# A helical minibinder against a GrpB family protein

The binder covered a long stretch of a GrpB family protein, running from a strand and its adjoining loop into a cleft lined by helices. Helices 2 and 3 of the 64-residue binder lay against the strand and loop, while helix 4 and the C-terminus occupied the cleft. Nothing here was measured: every structure and every outcome was computed.

Target sequence: MAERTKIIEVVPYDSAWPQAFEQIAAAVNGWIGDLLIGIEHVGSTSVPGLAAKPIIDLDAVMRSRDVLPEVIERLAKQGFEHQGNLGIEGREAFRPTRDFGFTNYHLYVCAPDGAGYLEHLALRDYLRNHDEARDEYARLKLELARAHRTDIDAYVEGKTAFVRKILQQANRPTS

Starting binder: MKKKKIKKYLKKAKKLTPRQKIRLAKFAHRELLKEYGLEIGEEFSKELIKNIPGIRLYALAESF

Predicted complex (target, then binder):
């Protein structure tokens, strides 16, 4: 498929995103819910007030790593291609090959003790509870989108230092 | 054979821009999974992190 130039769109928080998540989660529960302990809304769209690309990130959390082969088989029947973990242990990406009519999304299937899943939660929960960090991240993403309108690598790379900082802060004990 | 293919992909990746590295990693992972099954995914992931500095943090930032 020929690559097209795409403009990186960072938009204000949309209060419809939680419901968009629930619609996708309901379908995922119908397909594999008996293999899961839950499905979490993660990523920037899970943080009220945070400007983000309008892509819903979901972590479907397996009850154990042992169910992954069955998850892969069932999701393949529903038109999902397993993409692997890309170096994030315990976080398996799946790409839809059908159009289900959902808001754009990324589906991850996660081990409950996987570092990737735990980092998704830590980032989300920290930003939900720290307005200044949330607003700083929003400004950074808007600046990166303007500076790198069609350069997704530069956009993502520009976020990496902030993501590392938030993870370090999220791991500090509260006093 | 599978270890040789992993090393070949990683050697290719060293010559690439960050965008190209991520694209190659996604392609290589899919091809290795198709040919060798799930166990290859963990091995490839370990080698990816070891040989391409910053790629794990990049992948994490991509999802947030």
């Amino acid at each position: 498929m020929a690559e097209r130039t795409k403009i990186i769109e960072v938009v204000p928080y949309d209060s419809a995103w939680p419901q968009a998540f629930e619609q996708i989660a309901a379908a995922v529960n119908g397909w594999i819910g008996d293999l899961l302990i839950g499905i979490e809304h993660v990523g920037s769209t899970s943080v009220p007030g945070l400007a983000a690309k309008p892509i819903i990130d979901l972590d479907a959390v397996m009850r154990s790593r042992d169910v992954l082969p069955e998850v892969i088989e069932r999701l393949a029947k529903q038109g999902f291609e397993h993409q692997g973990n890309l170096g994030i242990e315990g976080r398996e990406a799946f790409r839809p090959t059908r159009d289900f009519g959902f808001t754009n999304y990324h589906l991850y299937v996660c081990a409950p003790d996987g570092a990737g899943y735990l980092e998704h939660l830590a980032l989300r929960d920290y930003l939900r509870n720290h307005d200044e960090a949330r607003d700083e991240y929003a400004r950074l993403k808007l600046e990166l989108a303007r500076a790198h309108r069609t350069d997704i690598d530069a956009y993502v790379e520009g976020k990496t230092a902030f993501v590392r900082k938030i993870l370090q802060q999220a791991n500090r004990p509260t006093s | 054979m599978k270890k040789k293919k992993i090393k070949k992909y990683l050697k290719k990746a060293k010559k690439l821009t960050p965008r190209q590295k991520i694209r190659l990693a996604k392609f290589a992972h899919r091809e290795l999974l198709k040919e060798y099954g799930l166990e290859i995914g963990e091995e490839f992931s370990k080698e990816l992190i070891k040989n391409i500095p910053g790629i794990r943090l990049y992948a994490l930032a991509e999802s947030f």

## Helix 2 and its neighbours on the target

The first step was Pro18→Lys, at a helix 2 position with no steady contact with the target. Once the lysine was in, the binder was predicted to bind more loosely. Lys18 formed a salt bridge with target Glu157, so the contacts did not explain the loss; perhaps the proline had helped to shape the helix.

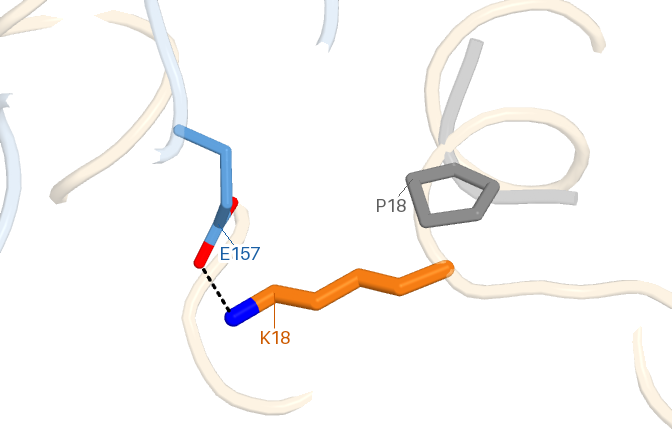
Pro18→Lys, with the old side chain in gray, the new one in orange and target Glu157 in blue. Each close-up shows one of several predicted models, with close polar atoms joined by dashes; a bond that most other predictions lack is treated as absent in the text.

Next came His29→Phe. The histidine had rested on target Gly84 and hydrogen-bonded to the backbone of Asn85. As long as it carried this mutation, the binder was expected to underperform the starting design. The phenyl ring lay along target His82, Gln83 and Gly84, but could not supply the hydrogen bond, and the wider contact apparently did not compensate.

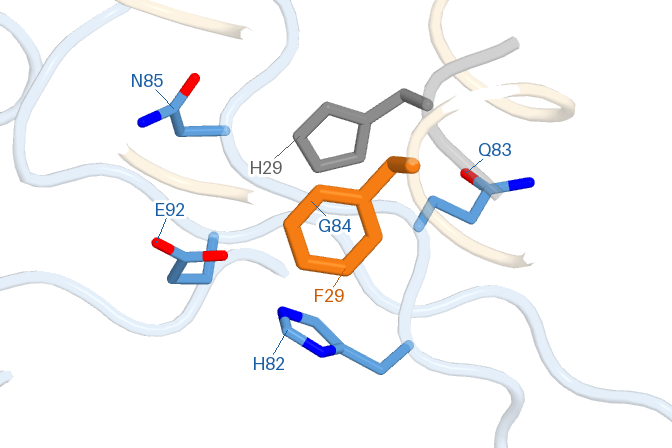
His29→Phe beside target His82, Gln83, Gly84 and Asn85.

## Helices 3 and 4, between the loop and the cleft

Arg56→Gln + Leu57→Thr + Tyr58→Val altered a stretch of helix 4. Arg56 had formed a salt bridge with target Glu119, and Leu57 had leaned on target Thr160, Val163 and Arg164. Tyr58 had covered target Val156 and Glu157 while hydrogen-bonding to Asp153. Here the mutations lowered predicted binding. The salt bridge and hydrogen bond disappeared, Thr57 fell short of target Val163, and Val58 only grazed the surface. Shorter side chains probably covered the target helix less well, though none could be blamed individually.

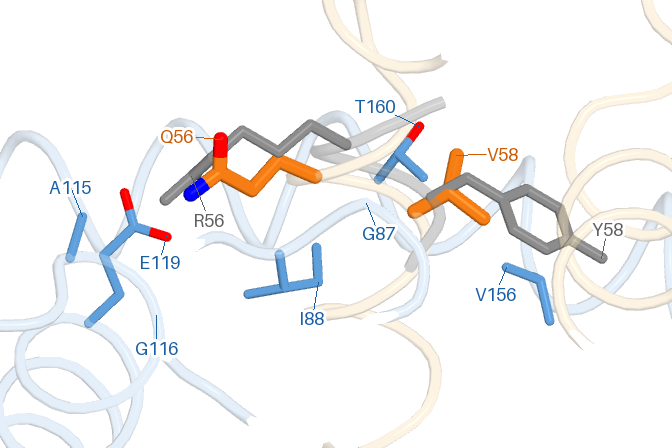
Tyr58→Val and Arg56→Gln with target Ile88, Glu119, Val156 and Thr160.

Arg56→Gly changed only the partner of target Glu119. If this mutation went ahead, the prediction was that the starting design would be roughly matched, and it was not kept at this step. Glycine merely brushed target Gly87 and Ile88, suggesting that the salt bridge had been worth little, as is common when water competes for the charges.

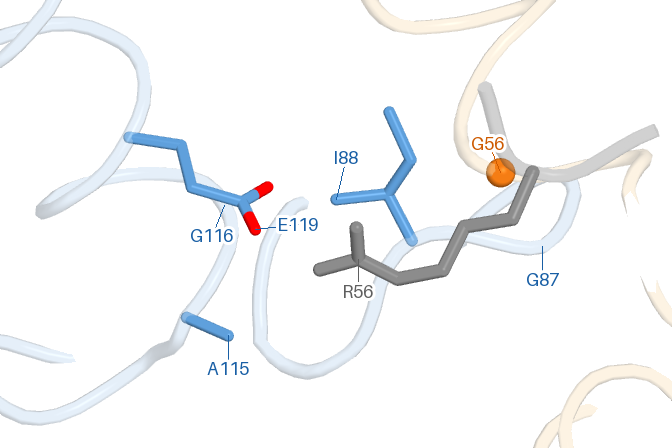
Arg56→Gly near target Gly87, Ile88 and Glu119.

Leu60→Val shortened a helix 4 side chain lodged among target Ile88, Glu119 and Val163. In predicted binding against the best design so far, the advantage went to the existing design. Valine made only glancing contacts with the cleft, including target Leu123, Val163 and Leu167. It probably lacked the reach, and its β-branching also suits a helix less well.

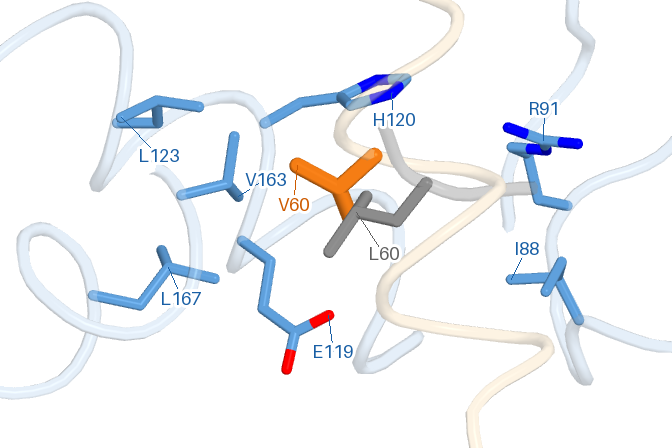
Leu60→Val among target Ile88, Glu119, Leu123, Val163 and Leu167.

In helix 3, Ser45→Leu replaced a serine that had hydrogen-bonded to target Asn85. The change seemed to hurt predicted binding. Leucine scarcely reached target Leu86, and binder His29, Leu33 and Leu38 all lost contacts. A small polar group probably suited this spot better than a bulky hydrocarbon.

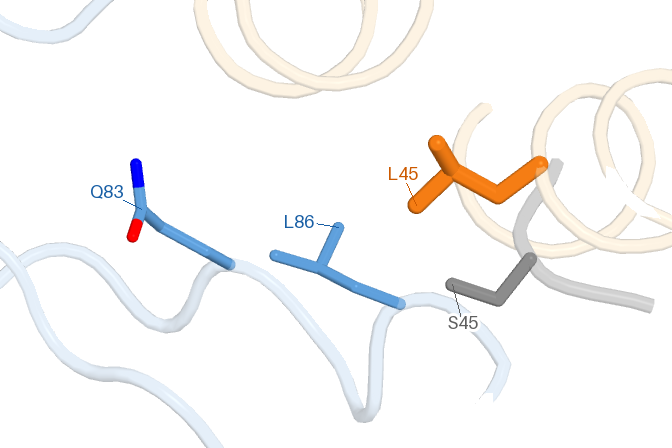
Ser45→Leu near target Gln83 and Leu86, with the old binder laid onto the new pose.

Leu60→Gly removed the side chain between target Ile88, Glu119 and Val163 altogether. Once this was done, the modelled binder held the target more loosely. Glycine had only faint contact with target Leu123 and Val163. Together with the valine result, this suggested that the site needed leucine's hydrophobic bulk, its preference for a helix, or both.

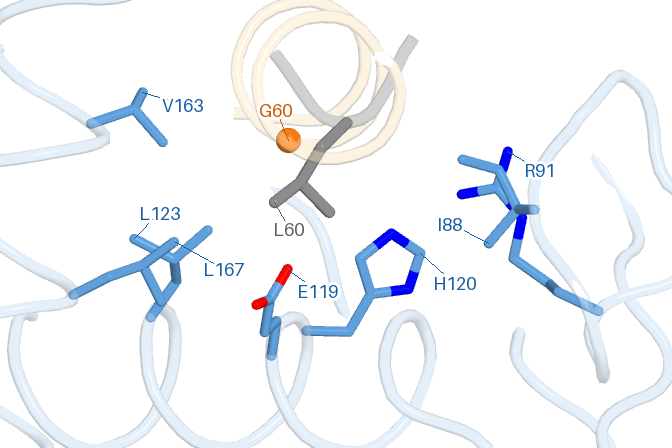
Leu60→Gly among target Ile88, Glu119, Leu123 and Val163.

Arg19→Tyr + Tyr58→Asn + Glu62→Ile involved residues facing the same target helix. Arg19 had touched target Asp153, Tyr58 had hydrogen-bonded to it, and Glu62 had skimmed target Val156. With these mutations included, the binder was expected to trail the best design so far. Tyr19 met target Ile152 and Asp153, and Ile62 settled against Val156, but Asn58 hardly engaged the target. Losing Tyr58 may have outweighed the gains, although this step did not isolate it.

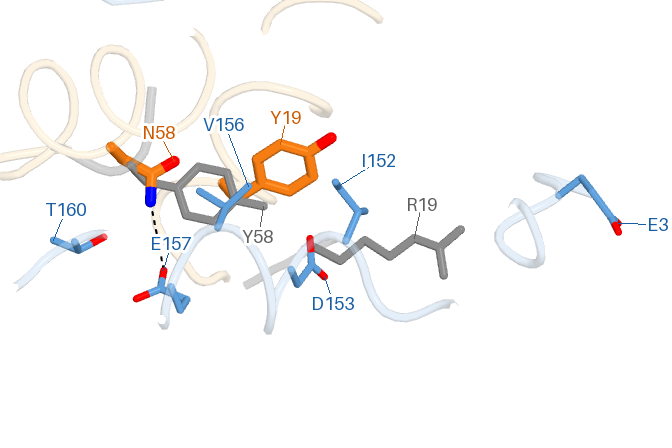
Tyr58→Asn and Arg19→Tyr with target Ile152, Asp153, Val156 and Glu157.

Arg23→Asn + Leu33→Ala + Tyr58→Ile followed. Arg23 had no steady partner, Leu33 had touched target His82, and Tyr58 had spanned target Asp153, Val156 and Glu157. Here the combination reduced computed binding. Neither Asn23 nor Ala33 held a contact, and Ile58 only brushed target Val156 and Thr160. Every variant lacking Tyr58 had fared worse, which pointed to its ring and hydroxyl, but each had carried other mutations too.

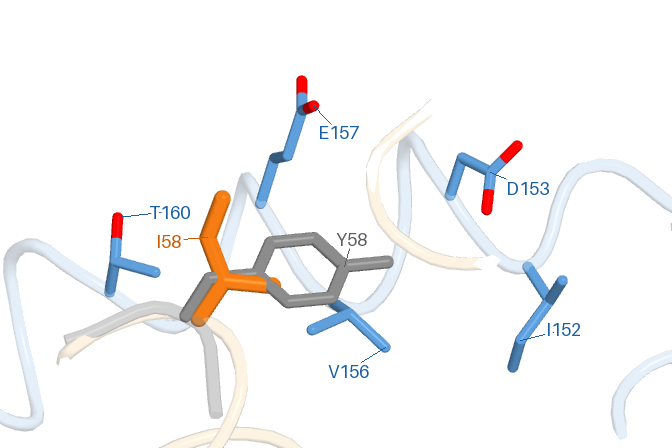
Tyr58→Ile facing target Asp153, Val156, Glu157 and Thr160.

Ile49→Val trimmed a helix 3 residue lying against target Gly87. If it went ahead, the starting design was predicted to be outperformed, so Val49 was carried forward. Valine touched the same glycine, and the contacts offered no explanation. A smaller side chain may simply have sat more comfortably against the loop backbone.

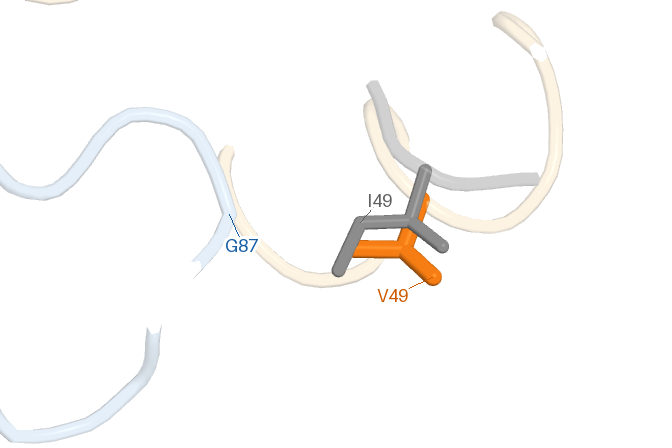
Ile49→Val against target Gly87.

## The C-terminal pocket and the acidic patch on the strands

Glu62→Gln + Ser63→Asn + Phe64→Asp rewrote the binder's tip. Glu62 now rested on target Val156, and Ser63 hydrogen-bonded to target Arg91 and His120. Phe64 sat among target Gly43, Ser44, Leu123, Arg124 and Leu127. Against the best design so far, the predicted advantage lay with the existing design, by a wide margin. Gln62 kept its contact, Asn63 bonded instead to target His106 and Tyr108, and Asp64 bonded to target Ser44 and Tyr137 but left the leucines uncovered. Exchanging an aromatic ring for a charge in a partly hydrophobic pocket was a likely cost, though inseparable from the other mutations.

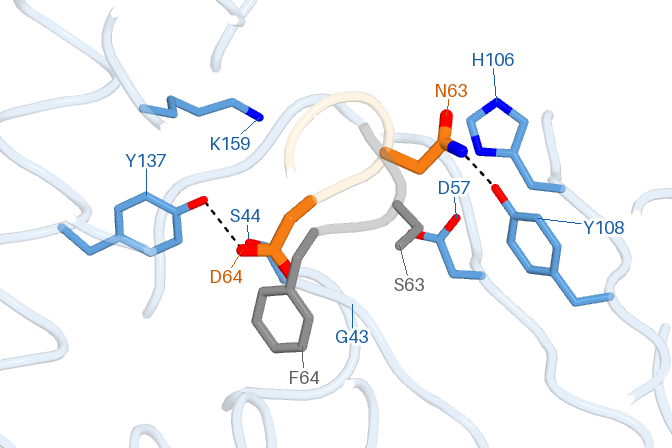
Phe64→Asp and Ser63→Asn with target Ser44, His106, Tyr108, Tyr137 and Lys159.

Back in helix 2, Arg30→Val replaced an arginine salt-bridged to target Glu81. The change seemed to help predicted binding and was kept. Valine lay against target Gln83, while binder Lys34 took up a salt bridge with Glu81. The design may thus have gained a contact while still pairing that acidic group.

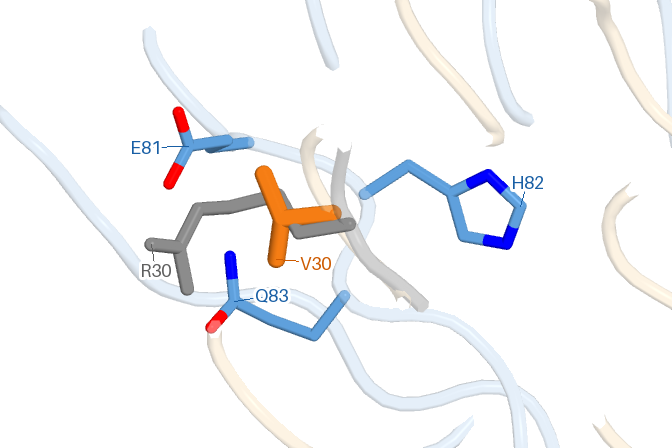
Arg30→Val beside target Glu81, His82 and Gln83.

Val30→Arg + Glu42→Met + Arg56→Gly came next. Val30 had touched target Gln83. Glu42, in helix 3, had hydrogen-bonded to target Asn85 but sat near the like charge of Glu92. Arg56 had lain on target Gly87 and Ile88 and paired with Glu119. Once these mutations were made, the binder was predicted to bind more tightly, and all were carried forward.

Met42 reached target Leu68, Gly56 made no steady contact, and Arg30 regained target Glu81, albeit near the positive Arg95. Trading charge repulsion for a hydrophobic contact at position 42 was a plausible source of the gain, since Gly56 alone had been neutral and Arg30 had earlier lost to valine. Met42 was never tried alone, however, so the credit belonged to the combination.

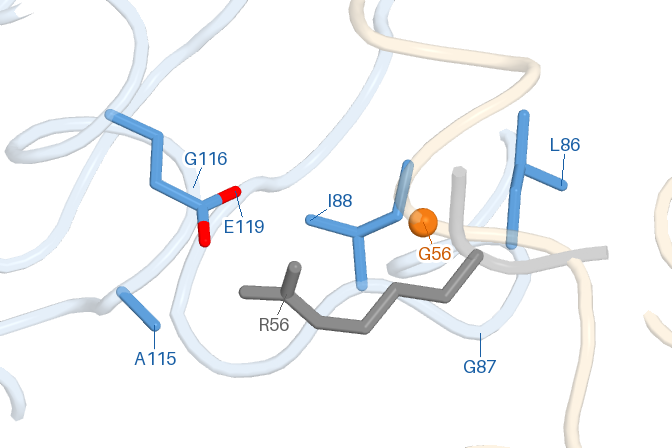
Arg56→Gly with target Leu86, Gly87, Ile88 and Glu119.

## Backbone contacts in the cleft and along the strand

Ser63→Thr added a methyl group to a residue that now hydrogen-bonded to target His120 and, backbone to backbone, to target Ser44. As long as threonine was included, the binder was expected to track the best design so far closely, and serine stayed. Thr63 kept the backbone bond and nestled against target Asp57 and His120 without the side-chain hydrogen bond. Either small residue apparently fitted.

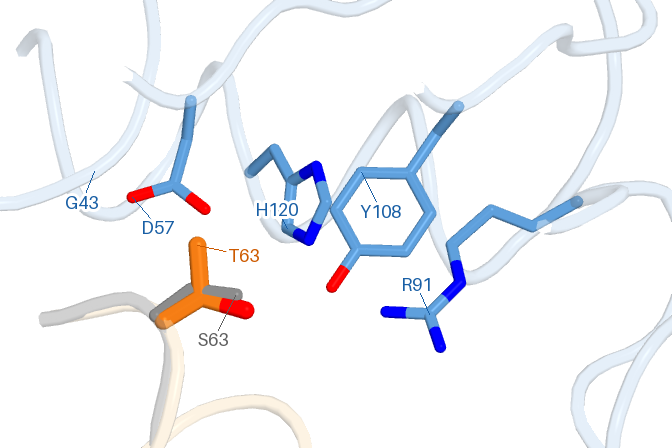
Ser63→Thr among target Asp57, Arg91, Tyr108 and His120.

His29→Phe was then tried in this newer design, where the histidine lay along target His82, Gln83 and Gly84, hydrogen-bonding to the backbones of His82 and Gly84 and to the His82 side chain. Here the mutation lowered predicted binding sharply. Phenylalanine covered the same residues but made none of those bonds. The penalty was larger than before, probably because the histidine had acquired a richer polar network.

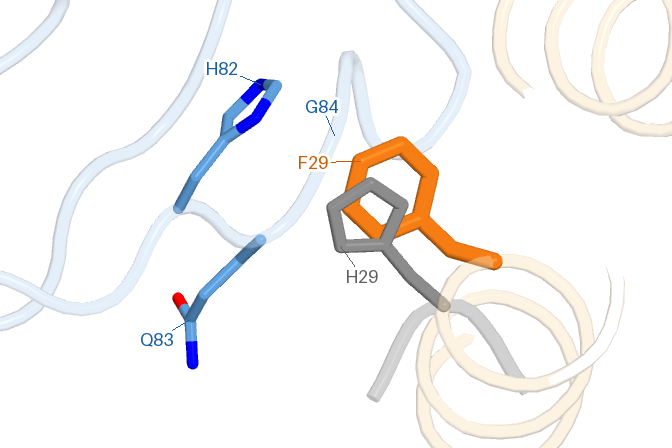
His29→Phe against target His82, Gln83 and Gly84.

Phe64→His changed the ring enclosed by target Gly43, His120, Leu123, Arg124, Leu127 and Tyr137. If it went ahead, the best design so far was predicted to remain the better binder. Histidine retained contact with target Gly43 and Leu123, and its backbone still bonded to Ser44 and Tyr137, but the remaining packing and a backbone bond to target Lys141 were lost. The smaller, more polar ring probably filled the pocket less well.

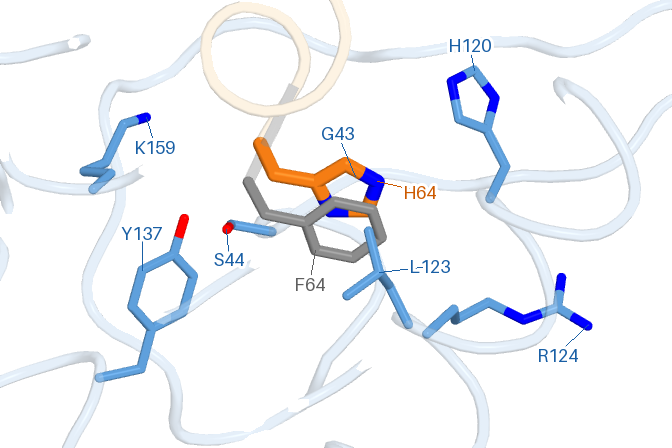
Phe64→His among target Gly43, Ser44, His120, Leu123, Arg124 and Tyr137.

## The interface as a whole

The best design overall carried Glu42→Met + Ile49→Val + Arg56→Gly, with position 30 back at its original arginine. It was predicted to bind far better than the start, and its interface was modelled with confidence.

Final binder: MKKKKIKKYLKKAKKLTPRQKIRLAKFAHRELLKEYGLEIGMEFSKELVKNIPGIGLYALAESF

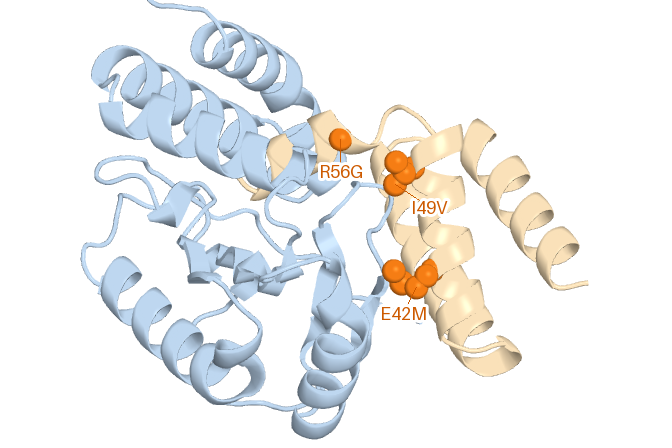
The final complex, with the target in pale blue, the binder in pale orange and the side chains that differ from the start as orange spheres.

The predictions favored a binder anchored in the cleft by large hydrophobic side chains: Phe64 beside target Leu123, Arg124 and Leu127, and Leu60 beside target Leu123, Val163 and Leu167. Binder Tyr58 and Leu57 also appeared worth keeping, though that evidence came only from combined mutations. Along the target's strand and loop, the preference was for hydrogen-bonding side chains, above all binder His29 and, in the starting design, Ser45.

Elsewhere on the binder, the predictions favored valine over isoleucine at 49 and, less certainly, methionine over glutamate at 42. Position 63 accepted serine or threonine, and the salt bridges from positions 30 and 56 were dispensable. The changes to avoid were shrinking Leu60, making Phe64 polar, replacing His29 or Ser45 with a hydrophobic residue, and giving up Pro18 for a lysine.